# How a Nanobody Meets the Helices and Loop of a Zinc Finger DksA/TraR C4-Type Protein

The surface covered here is mostly helical, and it is crowded with charge. Acidic and basic side chains alternate along two helices, a small greasy patch lies close by, and a short loop adds an arginine, a proline and a glutamate. The target is a zinc finger DksA/TraR C4-type domain-containing protein from Comamonadaceae, and the binder is a nanobody. Both the structures and the effects on binding come from a model's computed view of the interface; nothing was measured.

Target sequence: MTHPAPQDSQRWQAIKAKLLQRQEELEREISAARAEIEQDAQNSPEEPGDAAQRLEAKEVRQAELARDQAEHASIGRALARIDAGEYGQCAQCGQSISEQRLLARPESTLCINCKQEAEEHAH

Starting nanobody sequence: QVQLQESGGGLVQAGGSLRLSCTASGRTFSLYNMGWFRQAPGKEREFVATVSRLGLLTDYADSVKGRFTISRDNAKNTVYLQMNSLKPEDTAVYYCAAARDDYTTDASGFDYWGQGTQVTVSS

The predicted pose of the binder on its target:
């Protein structure tokens, strides 16, 4: 029976812990934002200026919710890659993603070269 | 867009301590690497400290290592600079800054800046 290398398990443990902590924070924030949006939908404006002000505030809250949901999805993908033993490997070329890049952006799935190539093709 | 507001500056005697805070508007704070810079009269703005999005990577200017500590609380949209063992040479306007993409210590890599808070260290 083979064990995963100890350094592989320990190497990403600090990143995994921070991703889990952030995931919990986002879940609370997303739940709260949904409740605020629902409450605003029930409010009746009493004057025309109030209606315009409420619409602008609603748009801001909805944009913030969308950004939180996107971050939550990215964290989920990173955690899944850690669990699958794929974290730290570029999903396109298989080369290692630098540790500094992962510490700065834990959700990265591409090395810097493949990221730049992907951005060039998208444009 | 993010708006950054510093607080906690003031007058302190040499050897004393201050804690600066920088609060970001909105819920996009976790998308940014955060930094502190400072500018004394007649000098170029200089790097003080940076922290990555999830707090996994920090860097300090040599002149403040061991005396200053940067930290962040993403749930409160706040970055802190704990300044201990202050010296008259630390007198400056301290700026909070946010960088979306690359983790860097270079001021040109930061996209958003606060208005600054004055720190004055008397001898």
């Amino acid at each position: 029976m083979t064990h995963p290398a100890p350094q592989d398990s320990q190497r990403w443990q600090a990143i995994k812990a921070k991703l889990l902590q952030r995931q919990e924070e986002l879940e609370r924030e997303i739940s709260a934002a949904r409740a605020e949006i629902e409450q605003d939908a029930q409010n009746s404006p009493e004057e025309p200026g109030d209606a315009a002000q409420r619409l602008e505030a609603k748009e801001v809250r909805q944009a913030e919710l969308a950004r939180d949901q996107a971050e939550h999805a990215s964290i989920g993908r990173a955690l899944a890659r850690i669990d699958a033993g794929e974290y730290g490997q570029c999903a396109q070329c298989g080369q290692s993603i630098s540790e500094q890049r992962l510490l700065a952006r834990p959700e990265s799935t591409l090395c810097i070269n493949c990221k730049q190539e992907a951005e060039e093709h998208a444009h | 867009q993010v708006q950054l507001q510093e607080s906690g500056g003031g007058l302190v005697q040499a050897g004393g301590s201050l804690r600066l805070s920088c609060t970001a508007s909105g819920r996009t704070f976790s998308l940014y690497n955060m930094g502190w810079f400072r500018q004394a009269p007649g000098k170029e703005r200089e790097f003080v400290a940076t922290v990555s999005r999830l707090g996994l990577l920090t860097d300090y200017a040599d002149s403040v290592k061991g005396r200053f500590t940067i930290s962040r609380d993403n749930a409160k949209n706040t970055v802190y600079l704990q300044m201990n063992s202050l010296k008259p040479e630390d007198t400056a306007v301290y700026y909070c800054a946010a960088a979306r993409d690359d983790y860097t210590t270079d001021a040109s890599g930061f996209d958003y800046w606060g208005q600054g808070t004055q720190v004055t260290v008397s001898s």

Residues are numbered sequentially along each chain as shown. In the starting model, the binder's first loop places Arg27 by the target's Glu64 and Asp68, and Ser30 by Arg22. Its second loop sets Arg53 near Arg105 and Glu107 of the target, Leu54 over Lys18, Arg22 and Pro106, and Leu56 among Ala14, Ile15, Lys18 and Leu103. From the third loop, Tyr103 rests on the target's Ala104. Each step below changes the best design so far, called the baseline.

## The third loop near Arg105

What happens with tryptophan in place of Asp101? In the baseline, this third-loop aspartate makes only slight contact with the target's Arg105. Predicted binding is weaker with the substitution, so the baseline keeps Asp101. The model does not settle on a position for the tryptophan. A likely reason is charge: aspartate is negative and can complement Arg105, while tryptophan cannot.

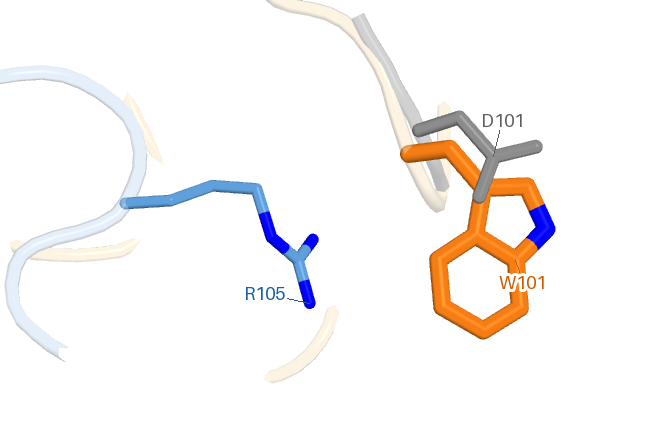
Tryptophan in place of the binder's Asp101, laid onto the earlier design's pose, near the target's Arg105; the old side chain is gray, the new one orange and the target residue blue. Each close-up shows one of several predicted models, with close polar atoms joined by dashes; a bond that most other predictions lack is treated as absent in the text.

## The first loop along the helices

How does serine in place of Leu31 fare? The leucine, in the first loop, only grazes the target's Arg67. Predicted binding is stronger, and Ser31 joins the baseline. The serine now hydrogen-bonds to the target's Arg22. Elsewhere, the binder's Ser30 gains a hydrogen bond to Glu25, and its Arg100 comes to rest on Arg67. Probably a small polar side chain suits this charged surface better than a greasy one.

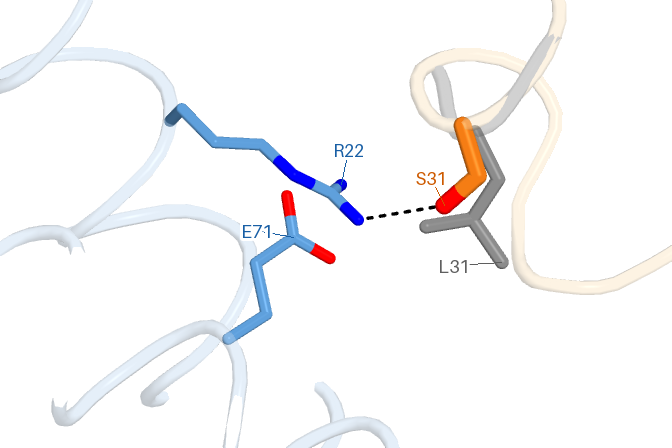
Serine in place of the binder's Leu31, with the old binder laid onto the new pose, near the target's Arg22 and Glu71.

What does serine do in place of Thr28? This first-loop threonine lies at the margin of the target's Glu29 and Asp68, touching both lightly. With the substitution, predicted binding is again stronger, and Ser28 is carried forward. Yet the serine's own contacts are just as light, now reaching Glu64 as well, and the binder's Arg100 loses its packing against Arg67. These contacts do not explain the gain.

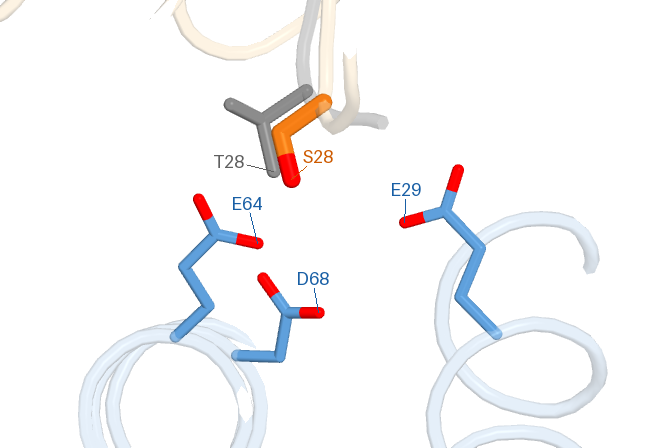
Serine in place of the binder's Thr28, near the target's Glu29, Glu64 and Asp68.

## The first and second loops together

Suppose two substitutions arrive at once: tyrosine in place of Ser28 and threonine in place of Ser52. Ser28 lightly touches the target's Glu29, Glu64 and Asp68, while Ser52, in the second loop, does the same to Leu103 and Ala104. The pair makes predicted binding far weaker, and the baseline stays as it was. Tyr28 lies against Glu64 and Thr52 against Ala104, but the binder's Ser30 loses its packing on Arg22, and Leu54 its packing on Lys18. The larger side chains may disturb their neighbors; this step cannot say which one matters more.

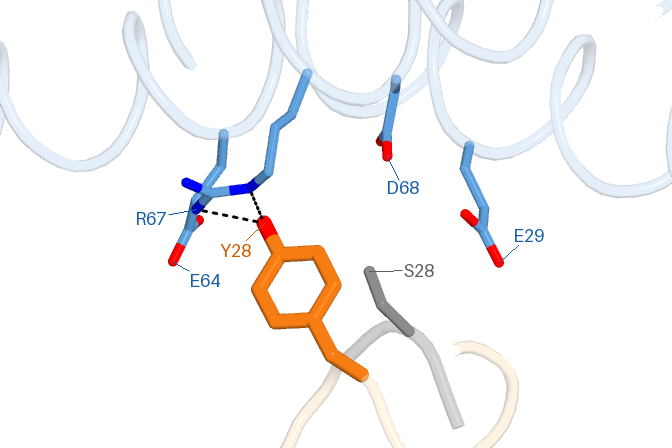
Tyrosine in place of the binder's Ser28, near the target's Glu29, Glu64, Arg67 and Asp68.

What if glycine replaces Ser30 while lysine replaces Arg53? Ser30 rests on the target's Arg22 and hydrogen-bonds to Glu25. Arg53 forms salt bridges with the target's Glu71 and Glu107, despite the like charge of Arg105 nearby. Predicted binding is stronger, and both substitutions enter the baseline. Gly30 keeps only light contact with Arg22 and Glu71. Lys53 retains both salt bridges and also lies along Arg105. Around them, the binder's Ser28 gains a hydrogen bond to Glu29, Ser52 settles on Ala104 and Arg100 returns to Arg67, while Leu56 leaves Pro106. Lysine preserves the positive charge that the two glutamates probably favor, but the gain cannot be divided between the two changes.

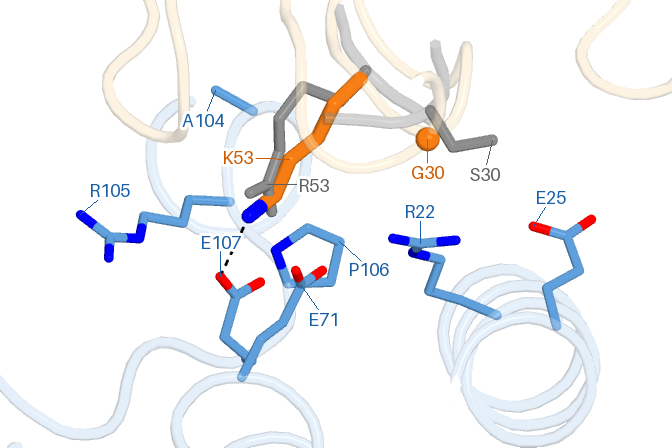
Lysine in place of the binder's Arg53 and glycine in place of its Ser30, near the target's Arg22, Glu25, Glu71, Ala104, Arg105, Pro106 and Glu107.

## Asp101 and its charged surroundings

Can glycine stand in place of Asp101? In the present baseline this aspartate is more engaged than at the start: it packs against the target's Arg105 and forms a salt bridge with it, although the like charges of Glu71 and Glu107 are close. Predicted binding is weaker, so Asp101 stays. Glycine makes no steady contact with the target. As with tryptophan at this position, the loss of a negative charge beside Arg105 is the probable cause.

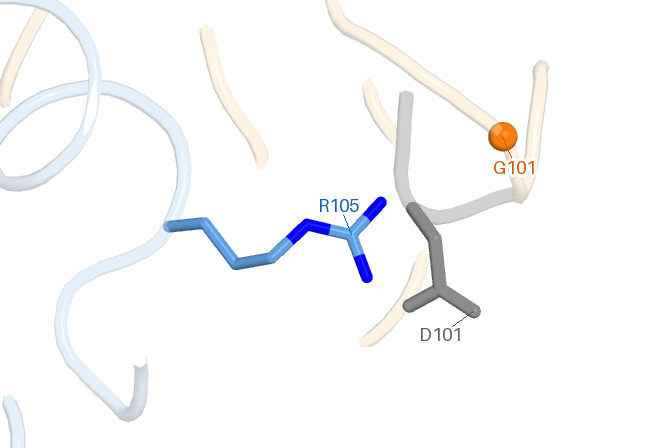
Glycine in place of the binder's Asp101, with the old binder laid onto the new pose, near the target's Arg105.

## The second loop, from the charged loop to the greasy patch

What does histidine do in place of Lys53? The lysine bridges to the target's Glu71 and Glu107 and lies along Arg105. Predicted binding is essentially unchanged, and the baseline retains Lys53. Histidine still packs on Arg105 and hydrogen-bonds to Glu107. The binder's Leu56 regains Pro106, and the backbone of its Arg100 hydrogen-bonds to Arg105, but Asp101 loses its packing and salt bridge there. These gains and losses may roughly cancel.

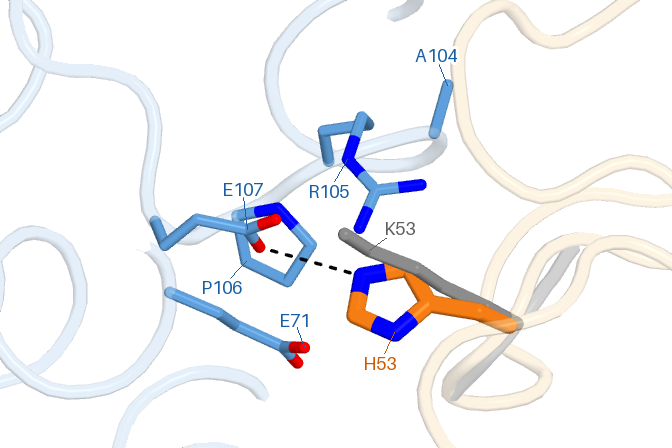
Histidine in place of the binder's Lys53, near the target's Glu71, Ala104, Arg105, Pro106 and Glu107.

And arginine in place of Leu56? The leucine sits against the target's Ile15, Lys18 and Leu103. With arginine, predicted binding is far weaker, and Leu56 remains in the baseline. The model finds no dependable placement for the new side chain. A positive charge is probably a poor exchange for a greasy side chain beside Ile15 and Leu103, with the like charge of Lys18 close by.

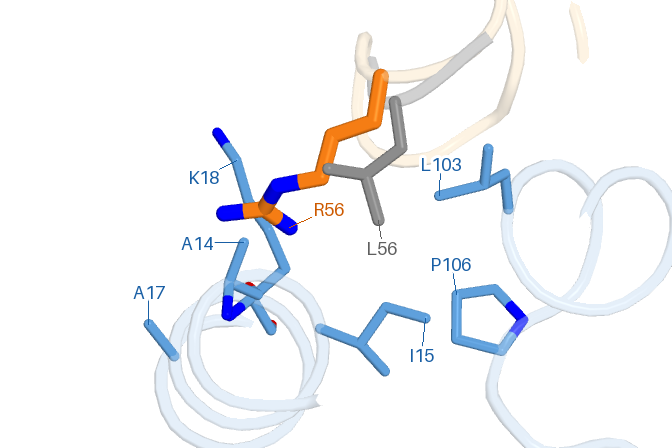
Arginine in place of the binder's Leu56, laid onto the earlier design's pose, near the target's Ala14, Ile15, Ala17, Lys18, Leu103 and Pro106.

## The first loop again, at positions 30 and 28

Would histidine in place of Gly30 make use of the nearby charges? The glycine only brushes the target's Arg22 and Glu71. Predicted binding turns out far weaker, and Gly30 stays. On paper histidine does more: it packs on Arg22 and Glu25 and hydrogen-bonds to Glu29. Meanwhile, the binder's Ser52 leaves Ala104 and Asp101 no longer packs on Arg105. The added bulk may cost more than its contacts return, though the contacts alone do not show why the loss is so large.

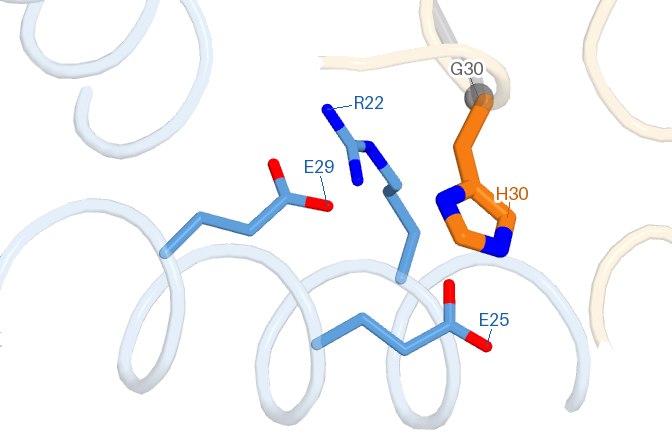
Histidine in place of the binder's Gly30, near the target's Arg22, Glu25 and Glu29.

What follows from threonine in place of Ser28, now that the surroundings have changed? In this baseline the serine hydrogen-bonds to the target's Glu29 and Asp68. Predicted binding is weaker with threonine, and the serine is kept. Threonine merely skims Arg22 and Glu29, and the binder's Arg27 gives up its packing on Ala33. The loss of the serine's hydrogen bonds is a plausible reason.

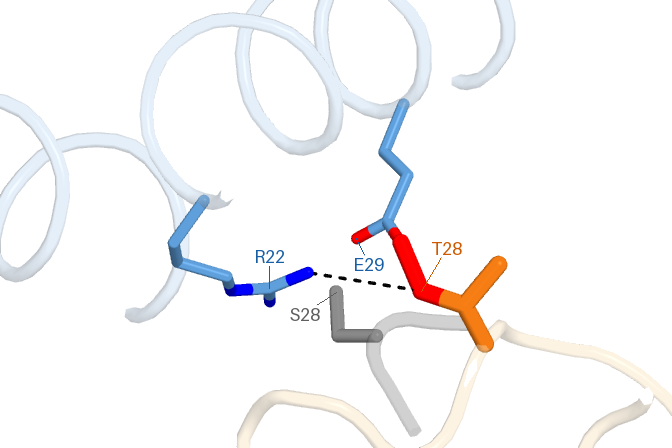
Threonine in place of the binder's Ser28, with the old binder laid onto the new pose, near the target's Arg22 and Glu29.

## Positions 28 and 54 in one step

How does the interface respond to isoleucine in place of Ser28 together with histidine in place of Leu54? The serine hydrogen-bonds to the target's Glu29 and Asp68; the leucine covers Lys18, Arg22 and Pro106. Predicted binding is far weaker, and the baseline is unchanged. Isoleucine holds no steady contact, whereas histidine packs on the same three target residues as leucine did. The binder's Asp101 also loses its salt bridge with Arg105. Isoleucine's side chain cannot hydrogen-bond, which may contribute, but the two effects remain entangled.

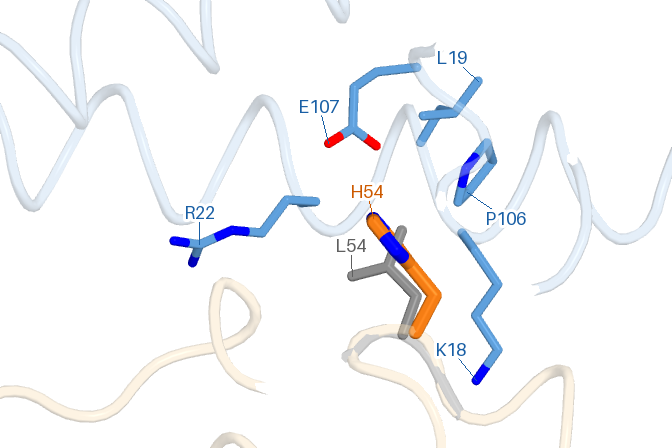
Histidine in place of the binder's Leu54, near the target's Lys18, Leu19, Arg22, Pro106 and Glu107.

## Around the target's Ala104

Can valine do the work of Tyr103? The tyrosine, in the third loop, rests on the target's Ala104. Predicted binding is weaker, so Tyr103 remains. Valine touches the same alanine, but the binder's Ser52 no longer packs there, and Lys53 no longer packs on Arg105. Valine is smaller and has no aromatic ring, so it probably covers less of the surface.

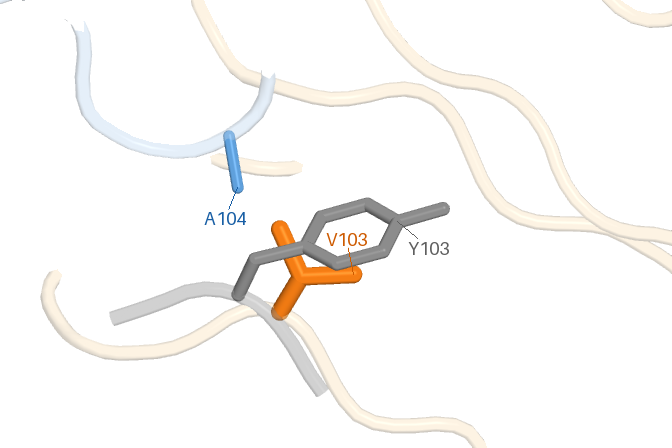
Valine in place of the binder's Tyr103, near the target's Ala104.

What does threonine alone do in place of Ser52? The serine packs against the target's Ala104. Predicted binding is far weaker, and the serine stays. So this change is costly by itself in the present baseline, which makes it a plausible contributor to the earlier paired loss. Threonine still packs on Ala104, but the binder's Leu57 does not, and Asp101 loses its packing on Arg105. Threonine is slightly larger, and space may be tight here; the contacts do not fully account for so large an effect.

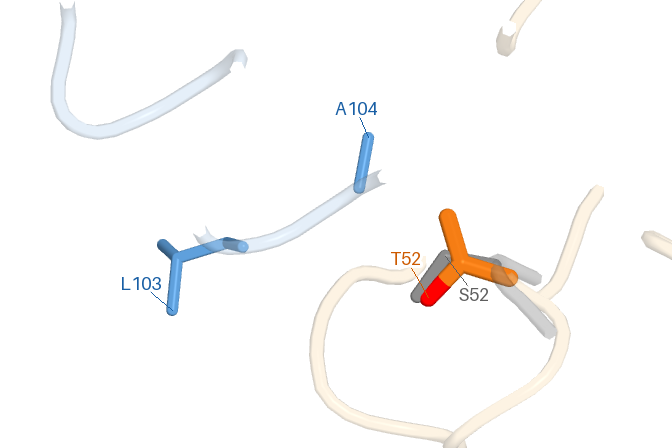
Threonine in place of the binder's Ser52, near the target's Leu103 and Ala104.

Is lysine in place of Ser52 any different? The starting contact is the same, serine against the target's Ala104. Predicted binding is far weaker here too, and the baseline does not move. Lysine packs on Ala104, while the binder's Arg27 exchanges its salt bridge with Glu36 for one with Asp68 and leaves Ala33. A long, charged side chain is probably ill suited to a small, nonpolar alanine.

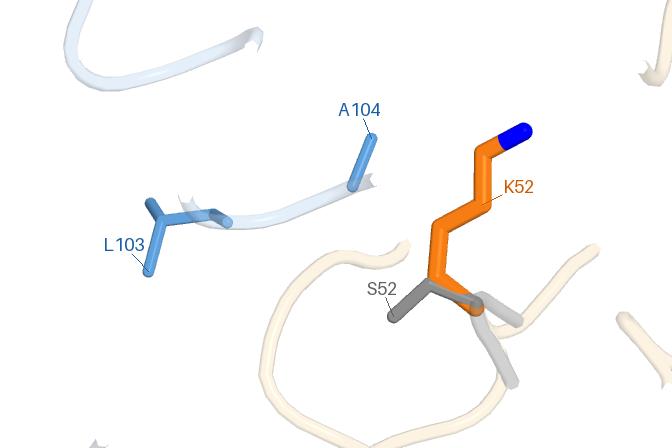
Lysine in place of the binder's Ser52, near the target's Leu103 and Ala104.

## Positions 30 and 103 in one step

What if tryptophan takes the place of both Gly30 and Tyr103? The glycine lightly touches the target's Arg22 and Glu71, and the tyrosine rests on Ala104. Predicted binding is far weaker, and neither substitution is kept. Trp30 packs on Arg22 and hydrogen-bonds to it through its own backbone; Trp103 reaches Gln100 as well as Ala104. But the binder's Ser28 loses its hydrogen bond to Glu29, and Ser31 those to Arg22 and Glu71. Bulk in the first loop may displace these small polar partners, though the share owed to each tryptophan is unknown.

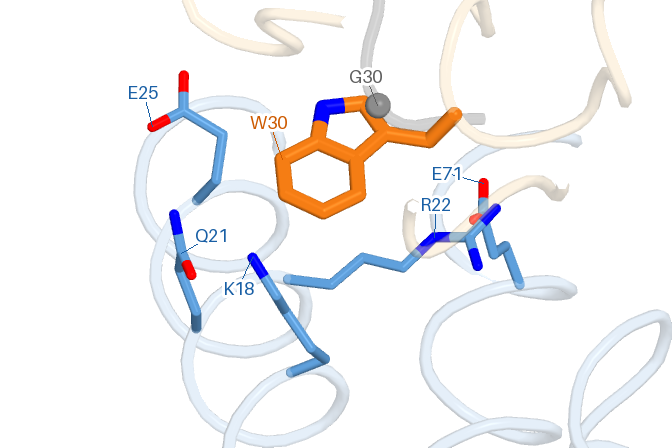
Tryptophan in place of the binder's Gly30, near the target's Lys18, Gln21, Arg22, Glu25 and Glu71.

## The whole interface

The best design overall is the baseline carrying Ser28, Gly30, Ser31 and Lys53. Its predicted binding is far stronger than that of the starting nanobody.

Best design sequence: QVQLQESGGGLVQAGGSLRLSCTASGRSFGSYNMGWFRQAPGKEREFVATVSKLGLLTDYADSVKGRFTISRDNAKNTVYLQMNSLKPEDTAVYYCAAARDDYTTDASGFDYWGQGTQVTVSS

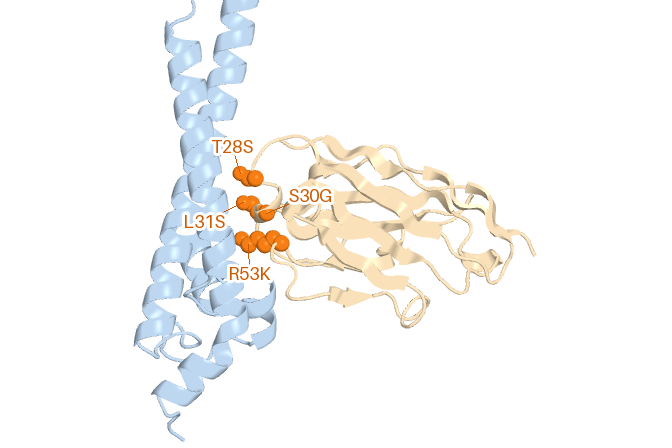
The whole complex, with the target in pale blue, the binder in pale orange, and the side chains that differ from the start as orange spheres.

## What this target wants from a binder

The predictions favor small residues in the first loop. Serine at position 28 does better than threonine, and serine at 31 better than leucine; in the best model both hydrogen-bond to charged target residues. At 30, glycine is favored over histidine, but its advantage over serine was never separated from the change at 53.

In the second loop, Leu56 should stay greasy to meet Ile15 and Leu103, and arginine there is best avoided. Position 52 favors serine beside Ala104, with even threonine costly. Position 53 accepts lysine or histidine about equally near Glu71, Arg105 and Glu107. Leu54 covers Lys18, Arg22 and Pro106, but its replacement was tried only alongside another change, so its importance remains uncertain.

In the third loop, an acidic residue at 101 suits Arg105, and tyrosine at 103 is favored over valine beside Ala104; tryptophan there was not tested alone. The binder's Arg27, Leu57, Arg100 and Asp102 also make contacts in the best model, but none was varied.

The broader lesson is to match charge with opposite charge, keep greasy contacts greasy, and avoid bulk where a small residue already fits. A new contact does not guarantee stronger predicted binding if it costs others nearby.